# Designing a nanobody against a putative bacterial endonuclease

This site posed the problem of binding a surface rich in charge. On a helix and the neighbouring loops and strand, acidic and basic side chains lay among a few nonpolar ones, and any charge a binder covered would need a partner to replace the water it lost.

The target was a putative bacterial endonuclease, possibly a single domain of it: MNWVVYVLRCADDSLYTGITKDIERRIYEHNECDQKGAKYTRARRPVKLVYQEPHEDRASASQREHAIKQLSRSQKLGLVNAS

The starting binder was a nanobody (VHH): QVQLVESGGGLVQAGDSLRLSCAASGRTSSLYMTAWFRQAPGKEREFVAAIVLSRGYTYYADSVRGRFTISKDNAKNTVNLRMNSLKSEDTAIYYCAAVKDIGVTGRPEASDYDYWGQGTQVTVSS

Here is the predicted structure of the unmutated complex.
Amino acid sequence: MNWVVYVLRCADDSLYTGITKDIERRIYEHNECDQKGAKYTRARRPVKLVYQEPHEDRASASQREHAIKQLSRSQKLGLVNAS
Amino acid sequence: QVQLVESGGGLVQAGDSLRLSCAASGRTSSLYMTAWFRQAPGKEREFVAAIVLSRGYTYYADSVRGRFTISKDNAKNTVNLRMNSLKSEDTAIYYCAAVKDIGVTGRPEASDYDYWGQGTQVTVSS
């Protein structure tokens, strides 16, 4: 089962990092679903997917998510633009 | 090579409903997402609604949420926009647009779309 680590660009140009098993559903939830979205992105809609990478399991995805969250904005943009 | 043709526009009264259709032809199986944009005189083109063709996820601008419904008809290769409770503010040229990129984009900006129709005029009189 395939996990995805992803980065969204929000309407205020901030970046949000998360993980999911279903990227299409999750992006829909962020933009359109108040109950299943995230507080951060709900306040900053619309959001756009700008980066994703596949992972084999949740543990690997969570570790990578944490690493990405530790990056500076410049480093995150480097990741986004390289993809 | 995809060609998009809009239909269903016209002159209606405030409160009326209209149904726009976007007929796609050519290599339509590669299309990922179809959307409606609109442009009122003197304004920039703005997003209205979009649908992910494979999964059916729909996106709406706040100004139309609850009044407009985007849907697809795979047999006819059409994407429809049902517009209820029309207001004078909805007066615009409505454009169908499509993108064939496999990637997930959420709500794309106009610059992300590869194919555009010629537009259909919707005029809502008060």

All structures and outcomes here came from computation, not from experiment. Residues are numbered sequentially along each chain, not by an antibody scheme. Each design was made from, and compared with, the best one so far, called the incumbent.

## 1. R to Y at position 55

Predicted binding deteriorated sharply after R to Y at position 55. In the starting design, this CDR2 arginine formed salt bridges with the target's D22 and E24. Tyrosine brought no positive charge to that acidic pair, a likely reason why the complex could no longer be modelled reliably.

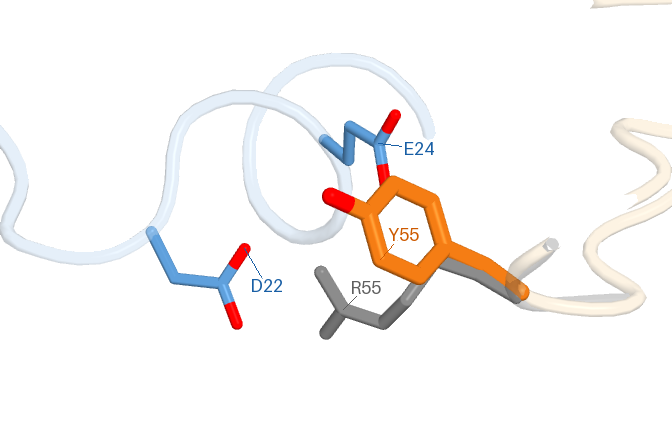
R to Y at position 55, laid onto the earlier pose, with the old side chain gray, the new one orange and the target's D22 and E24 blue. Here and below, any dashes link polar atoms that lie close in one sampled model; a bond that most other predictions lack is treated as absent in the text.

## 2. S to Y at position 54

The binder was modified by S to Y at position 54, and its predicted affinity fell. The small CDR2 serine had only grazed the target's E24. The variant had no dependable pose, perhaps because a bulky ring crowded the loop beside R55.

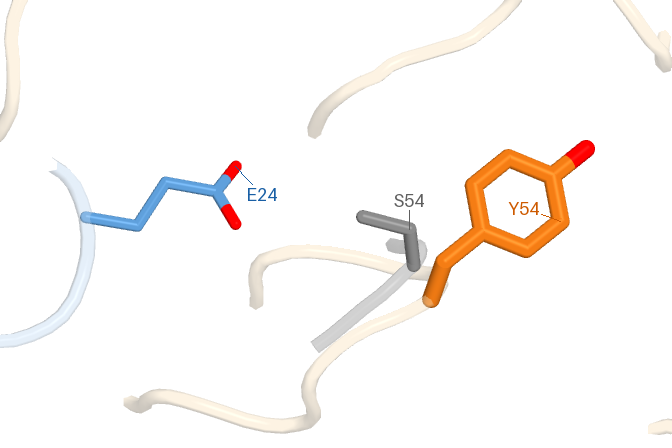
S to Y at position 54, near the target's E24.

## 3. Y to F at position 32

According to the structural model, Y to F at position 32 greatly decreased binding. The binder's Y32, in CDR1, had hydrogen-bonded to the target's E24. Removing just the hydroxyl left the pose uncertain, which suggested that this carboxylate needed a hydrogen-bond donor. The starting design remained the incumbent.

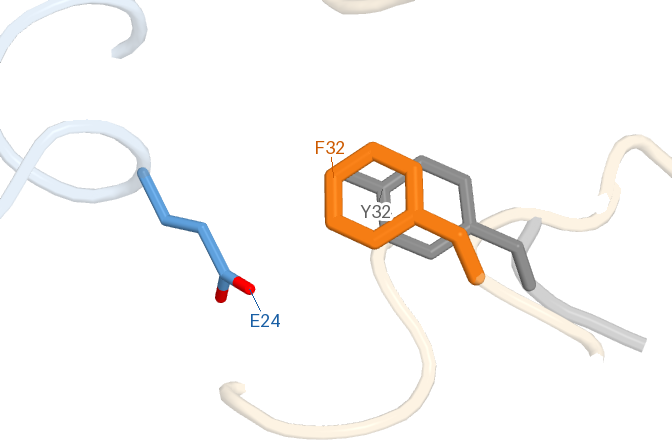
Y to F at position 32, beside the target's E24.

## 4. D to E at position 112

Relative to the incumbent, D to E at position 112 improved predicted binding. Both acids at this CDR3 position formed a salt bridge with the target's K48. Elsewhere, the binder's T105 came to rest against the target's I23 and E24, while its R55 lost the bridge to E24.

The extra methylene of glutamate may have let the loop settle differently while keeping its hold on the lysine. This design became the incumbent, and E112 was carried forward.

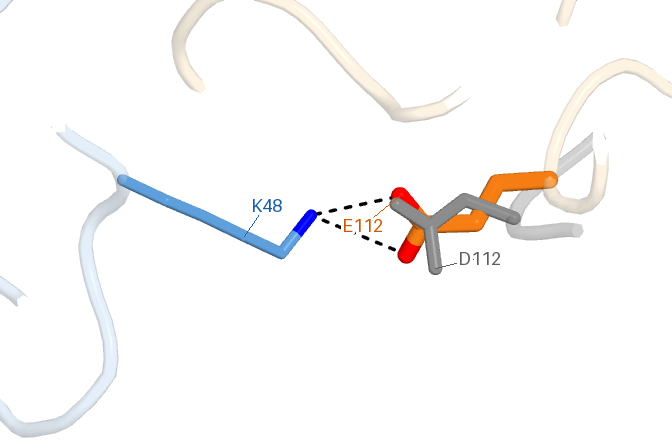
D to E at position 112, with the target's K48.

## 5. Y to F at position 57

Modelled binding was much weaker after Y to F at position 57. This CDR2 tyrosine had lain against E24, R25 and Y28 on the target's helix. Phenylalanine kept the ring, yet gave no trustworthy pose. No hydrogen bond had been identified for the hydroxyl, so the contacts did not explain the loss.

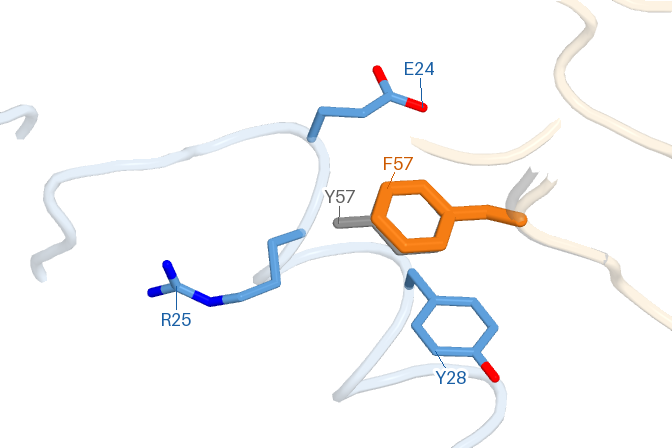
Y to F at position 57, laid onto the earlier pose, with the target's E24, R25 and Y28.

## 6. Y to D at position 32

With Y to D at position 32, the binder's expected affinity dropped steeply. The tyrosine had both hydrogen-bonded to the target's E24 and packed against it. Aspartate was shorter, lacked a donor and would probably repel the glutamate. No convincing complex emerged.

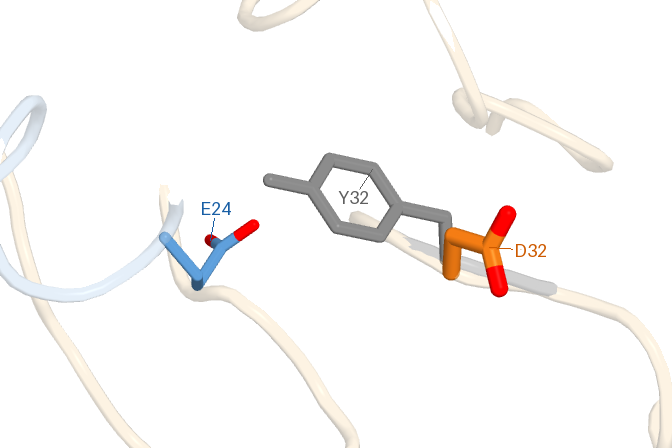
Y to D at position 32, placed in the earlier pose beside the target's E24.

## 7. P to S at position 108

The model indicated that P to S at position 108 greatly decreased binding. This CDR3 proline made only marginal contact with the target's K48, too little to explain why the variant lacked a reliable pose. Proline restricts the backbone, so it may have held the loop in a shape that serine could not maintain.

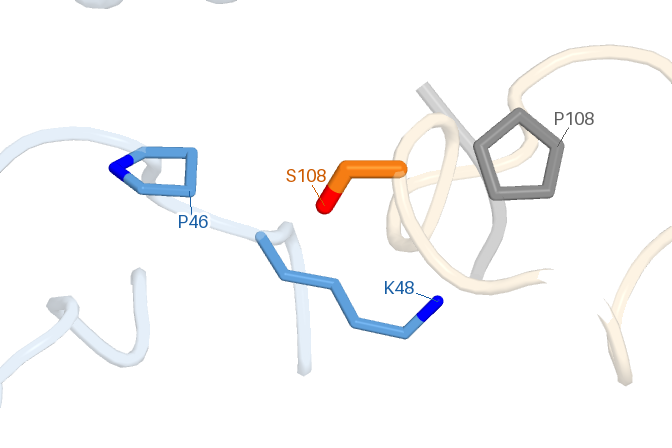
P to S at position 108, overlaid on the earlier pose, with the target's P46 and K48.

## 8. R to L at position 55

Against the incumbent, R to L at position 55 severely reduced predicted binding. The arginine still had its salt bridge to the target's D22. Leucine offered only hydrocarbon to that carboxylate, which may be why the binder could not be placed with any certainty.

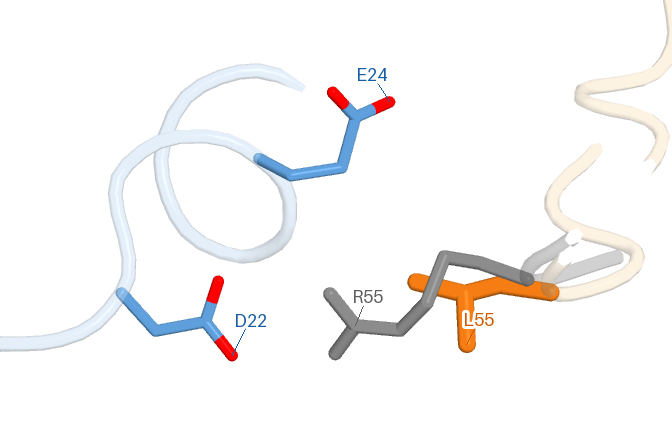
R to L at position 55, laid onto the earlier pose, with the target's D22 and E24.

## 9. P to E at position 108

Computed binding deteriorated markedly after P to E at position 108. An acid might have paired with the target's K48, which the proline only brushed, but no credible pose was found. Serine and glutamate fared alike, consistent with a structural role for the proline ring.

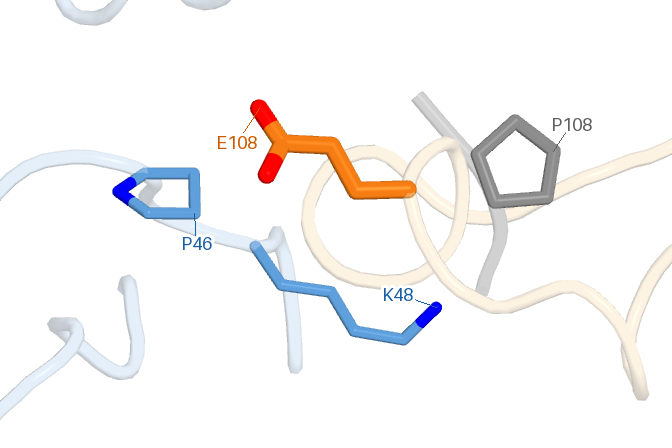
P to E at position 108, placed in the earlier pose near the target's P46 and K48.

## 10. R to K at position 55

The binder took R to K at position 55, and its predicted affinity fell a long way. Lysine preserved the charge that had paired with the target's D22, yet the pose became unreliable. Charge alone was apparently insufficient: arginine reaches further, and its flat guanidinium group can engage both oxygens of a carboxylate.

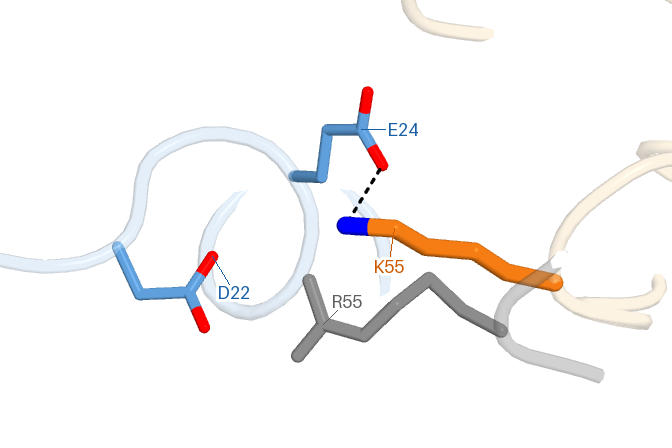
R to K at position 55, with the target's D22 and E24.

## 11. Y to D at position 57

In the model, Y to D at position 57 strongly decreased binding. The edit removed the broad ring that covered the target's E24, R25 and Y28 and put a negative charge near E24. Either change could have contributed, but no settled pose was available to distinguish them.

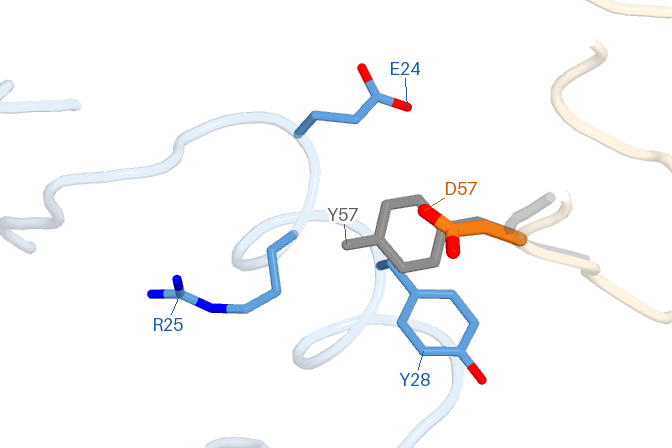
Y to D at position 57, overlaid on the earlier pose, with the target's E24, R25 and Y28.

## 12. Y to T at position 57

Compared with the incumbent, Y to T at position 57 cut expected binding heavily. Threonine had a hydroxyl, but on a short, branched side chain that probably could not span the target's E24, R25 and Y28 as tyrosine had. Its placement on the target remained unresolved.

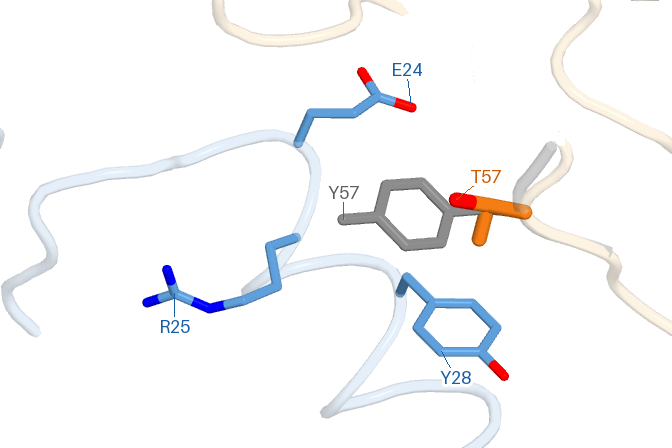
Y to T at position 57, laid onto the earlier pose, with the target's E24, R25 and Y28.

## 13. R to H at position 55

Predicted binding worsened greatly after R to H at position 55, and no firm pose was obtained. Histidine is shorter than arginine and mostly uncharged at neutral pH, so it was probably unable to sustain the salt bridge to the target's D22.

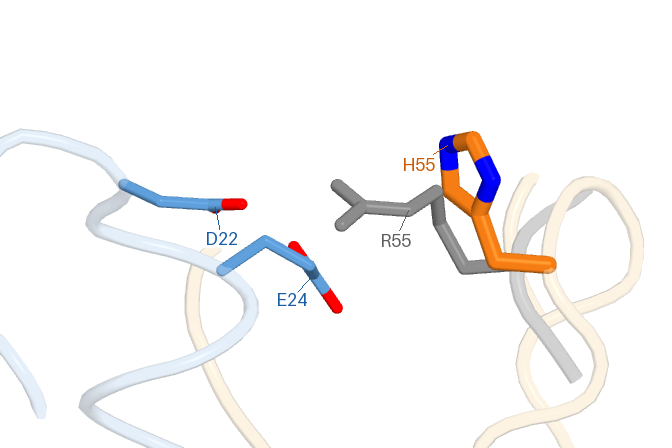
R to H at position 55, placed in the earlier pose beside the target's D22 and E24.

## 14. Y to R at position 57

When the binder received R in place of Y at position 57, its modelled affinity fell sharply. Arginine could in principle have paired with the target's E24, but it would also have approached the like-charged R25, and the pose was doubtful. Taken together, the edits here suggested that both the ring and the hydroxyl of tyrosine mattered.

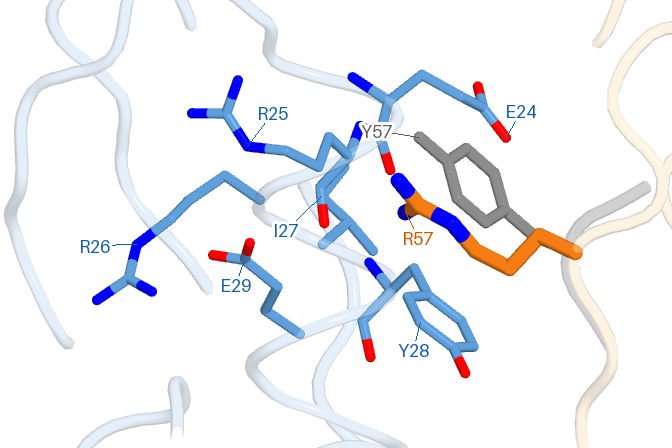
Y to R at position 57, overlaid on the earlier pose, with target residues including E24, R25 and Y28.

## 15. R to Y at position 55

According to the model, R to Y at position 55, now made alongside E112, greatly decreased binding. As in the first design, the arginine that bridged to the target's D22 was gone and no dependable pose remained. The edit in CDR3 had evidently not made it dispensable.

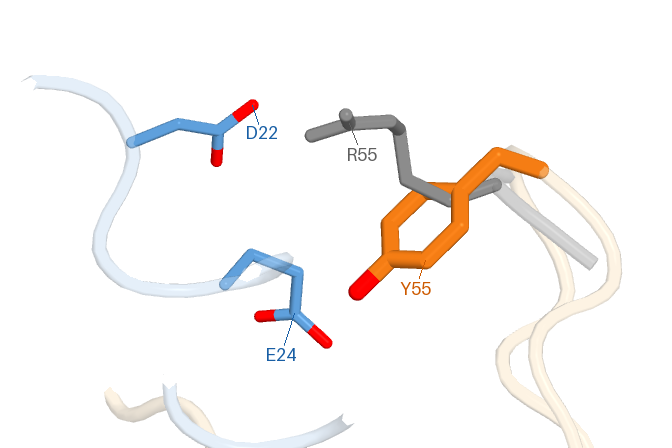
R to Y at position 55, laid onto the earlier pose, with the target's D22 and E24.

## 16. Y to L at position 113

Relative to the incumbent, Y to L at position 113 improved computed binding. Neither side chain at this CDR3 position made steady contact with the target, but other contacts shifted. The binder's R55 regained its salt bridge to E24, and its Y59 hydrogen-bonded to the backbone of the target's Y28. The binder's T105 gave up its packing against I23 and E24 and gained a backbone hydrogen bond to K48.

The effect was presumably indirect, perhaps through the way CDR3 folded against the nanobody. This design, with E112 and L113, became the incumbent.

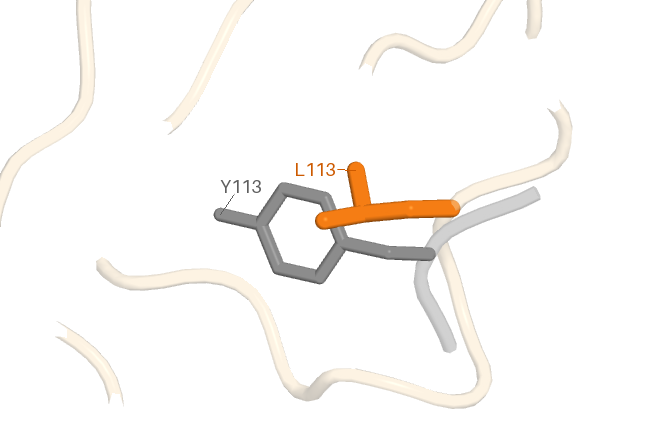
Y to L at position 113, with no target residue close enough to be drawn.

## 17. T to L at position 105

Predicted binding improved greatly after T to L at position 105. The CDR3 threonine had leaned on the target's L49 and formed a backbone hydrogen bond with K48. Leucine kept that bond and, in place of the L49 contact, nestled against I23, E24 and I27 on the target's helix.

The two isoleucines offered a nonpolar patch among the charges, and the larger, hydrophobic leucine probably shielded it from water more effectively. L105 joined E112 and L113 in the new incumbent.

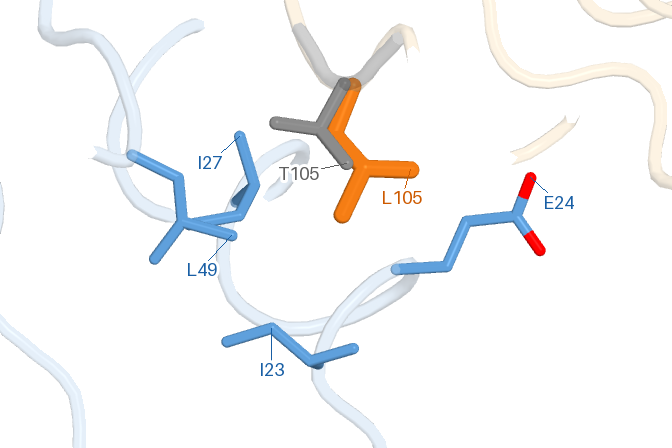
T to L at position 105, with the target's I23, E24, I27 and L49.

## 18. V to R at position 52

The binder was modified by V to R at position 52, and its expected affinity fell steeply. The CDR2 valine had scarcely reached the target's E24, whereas arginine packed against it and formed a salt bridge. However, the binder's Y32 lost both its hydrogen bond and its packing with the same glutamate. The new pairing seemed to have displaced a more valuable one, and the edit was dropped.

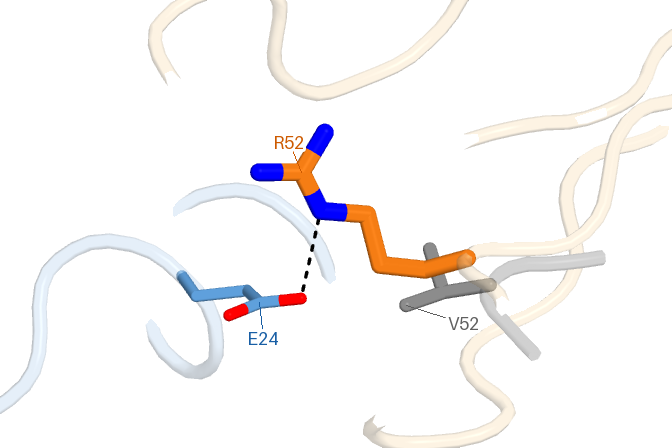
V to R at position 52, beside the target's E24.

## 19. Y to R at position 32

The structural model indicated that Y to R at position 32 decreased binding. A salt bridge to the target's E24 replaced the tyrosine's hydrogen bond and packing. Unlike phenylalanine and aspartate, arginine could donate hydrogen bonds, which may explain why a defined pose survived. It apparently could not make up for the rigid ring, and the incumbent stood.

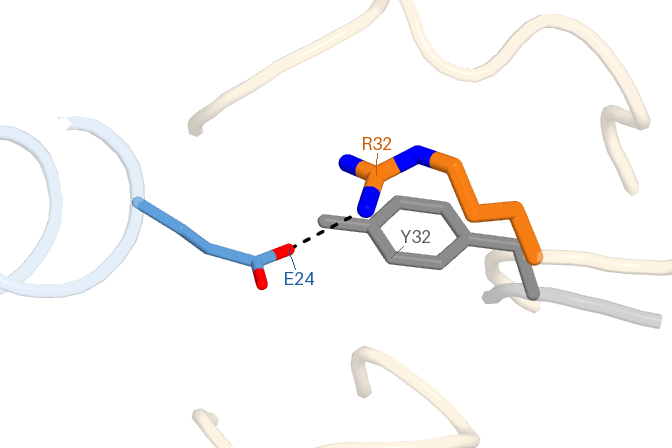
Y to R at position 32, beside the target's E24.

## The resulting design

The best design overall came from step 17. It carried D to E at position 112, Y to L at position 113 and T to L at position 105, all in CDR3. Its interface was modelled with confidence, and it was predicted to bind far better than the starting nanobody.

Its sequence was: QVQLVESGGGLVQAGDSLRLSCAASGRTSSLYMTAWFRQAPGKEREFVAAIVLSRGYTYYADSVRGRFTISKDNAKNTVNLRMNSLKSEDTAIYYCAAVKDIGVLGRPEASELDYWGQGTQVTVSS

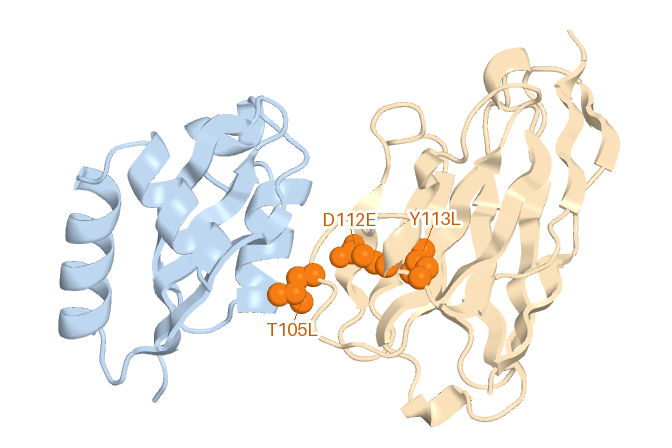
The whole final complex, with the target pale blue, the binder pale orange and the side chains that differ from the start as orange spheres.

## What this target wants from a binder

The predictions favored particular partners for the target's acidic pair: arginine at binder position 55 to bridge D22 and E24, and tyrosine at 32 to hydrogen-bond to E24 and pack against it. Along the helix, they favored tyrosine at 57 over the target's E24, R25 and Y28. The binder's Y59 lay against Y28, N31 and E32, while its framework held E32 through the Y60 backbone and an R65 salt bridge, although these positions were never edited.

In CDR3, the models preferred leucine at 105 for the target's I23 and I27, and glutamate at 112 for its K48. The binder's R107, also untested, rested on P46 and made a backbone hydrogen bond to K48. Proline at 108 and leucine at 113 were favored too, probably for their influence on loop shape.

The predictions argued against replacing the binder's Y32, R55, Y57 or P108, even with close relatives such as phenylalanine for tyrosine or lysine for arginine. They also disfavored the larger side chains tried at 52 and 54. Around the target's E24, they favored preserving the existing partners over introducing a new salt bridge at their expense.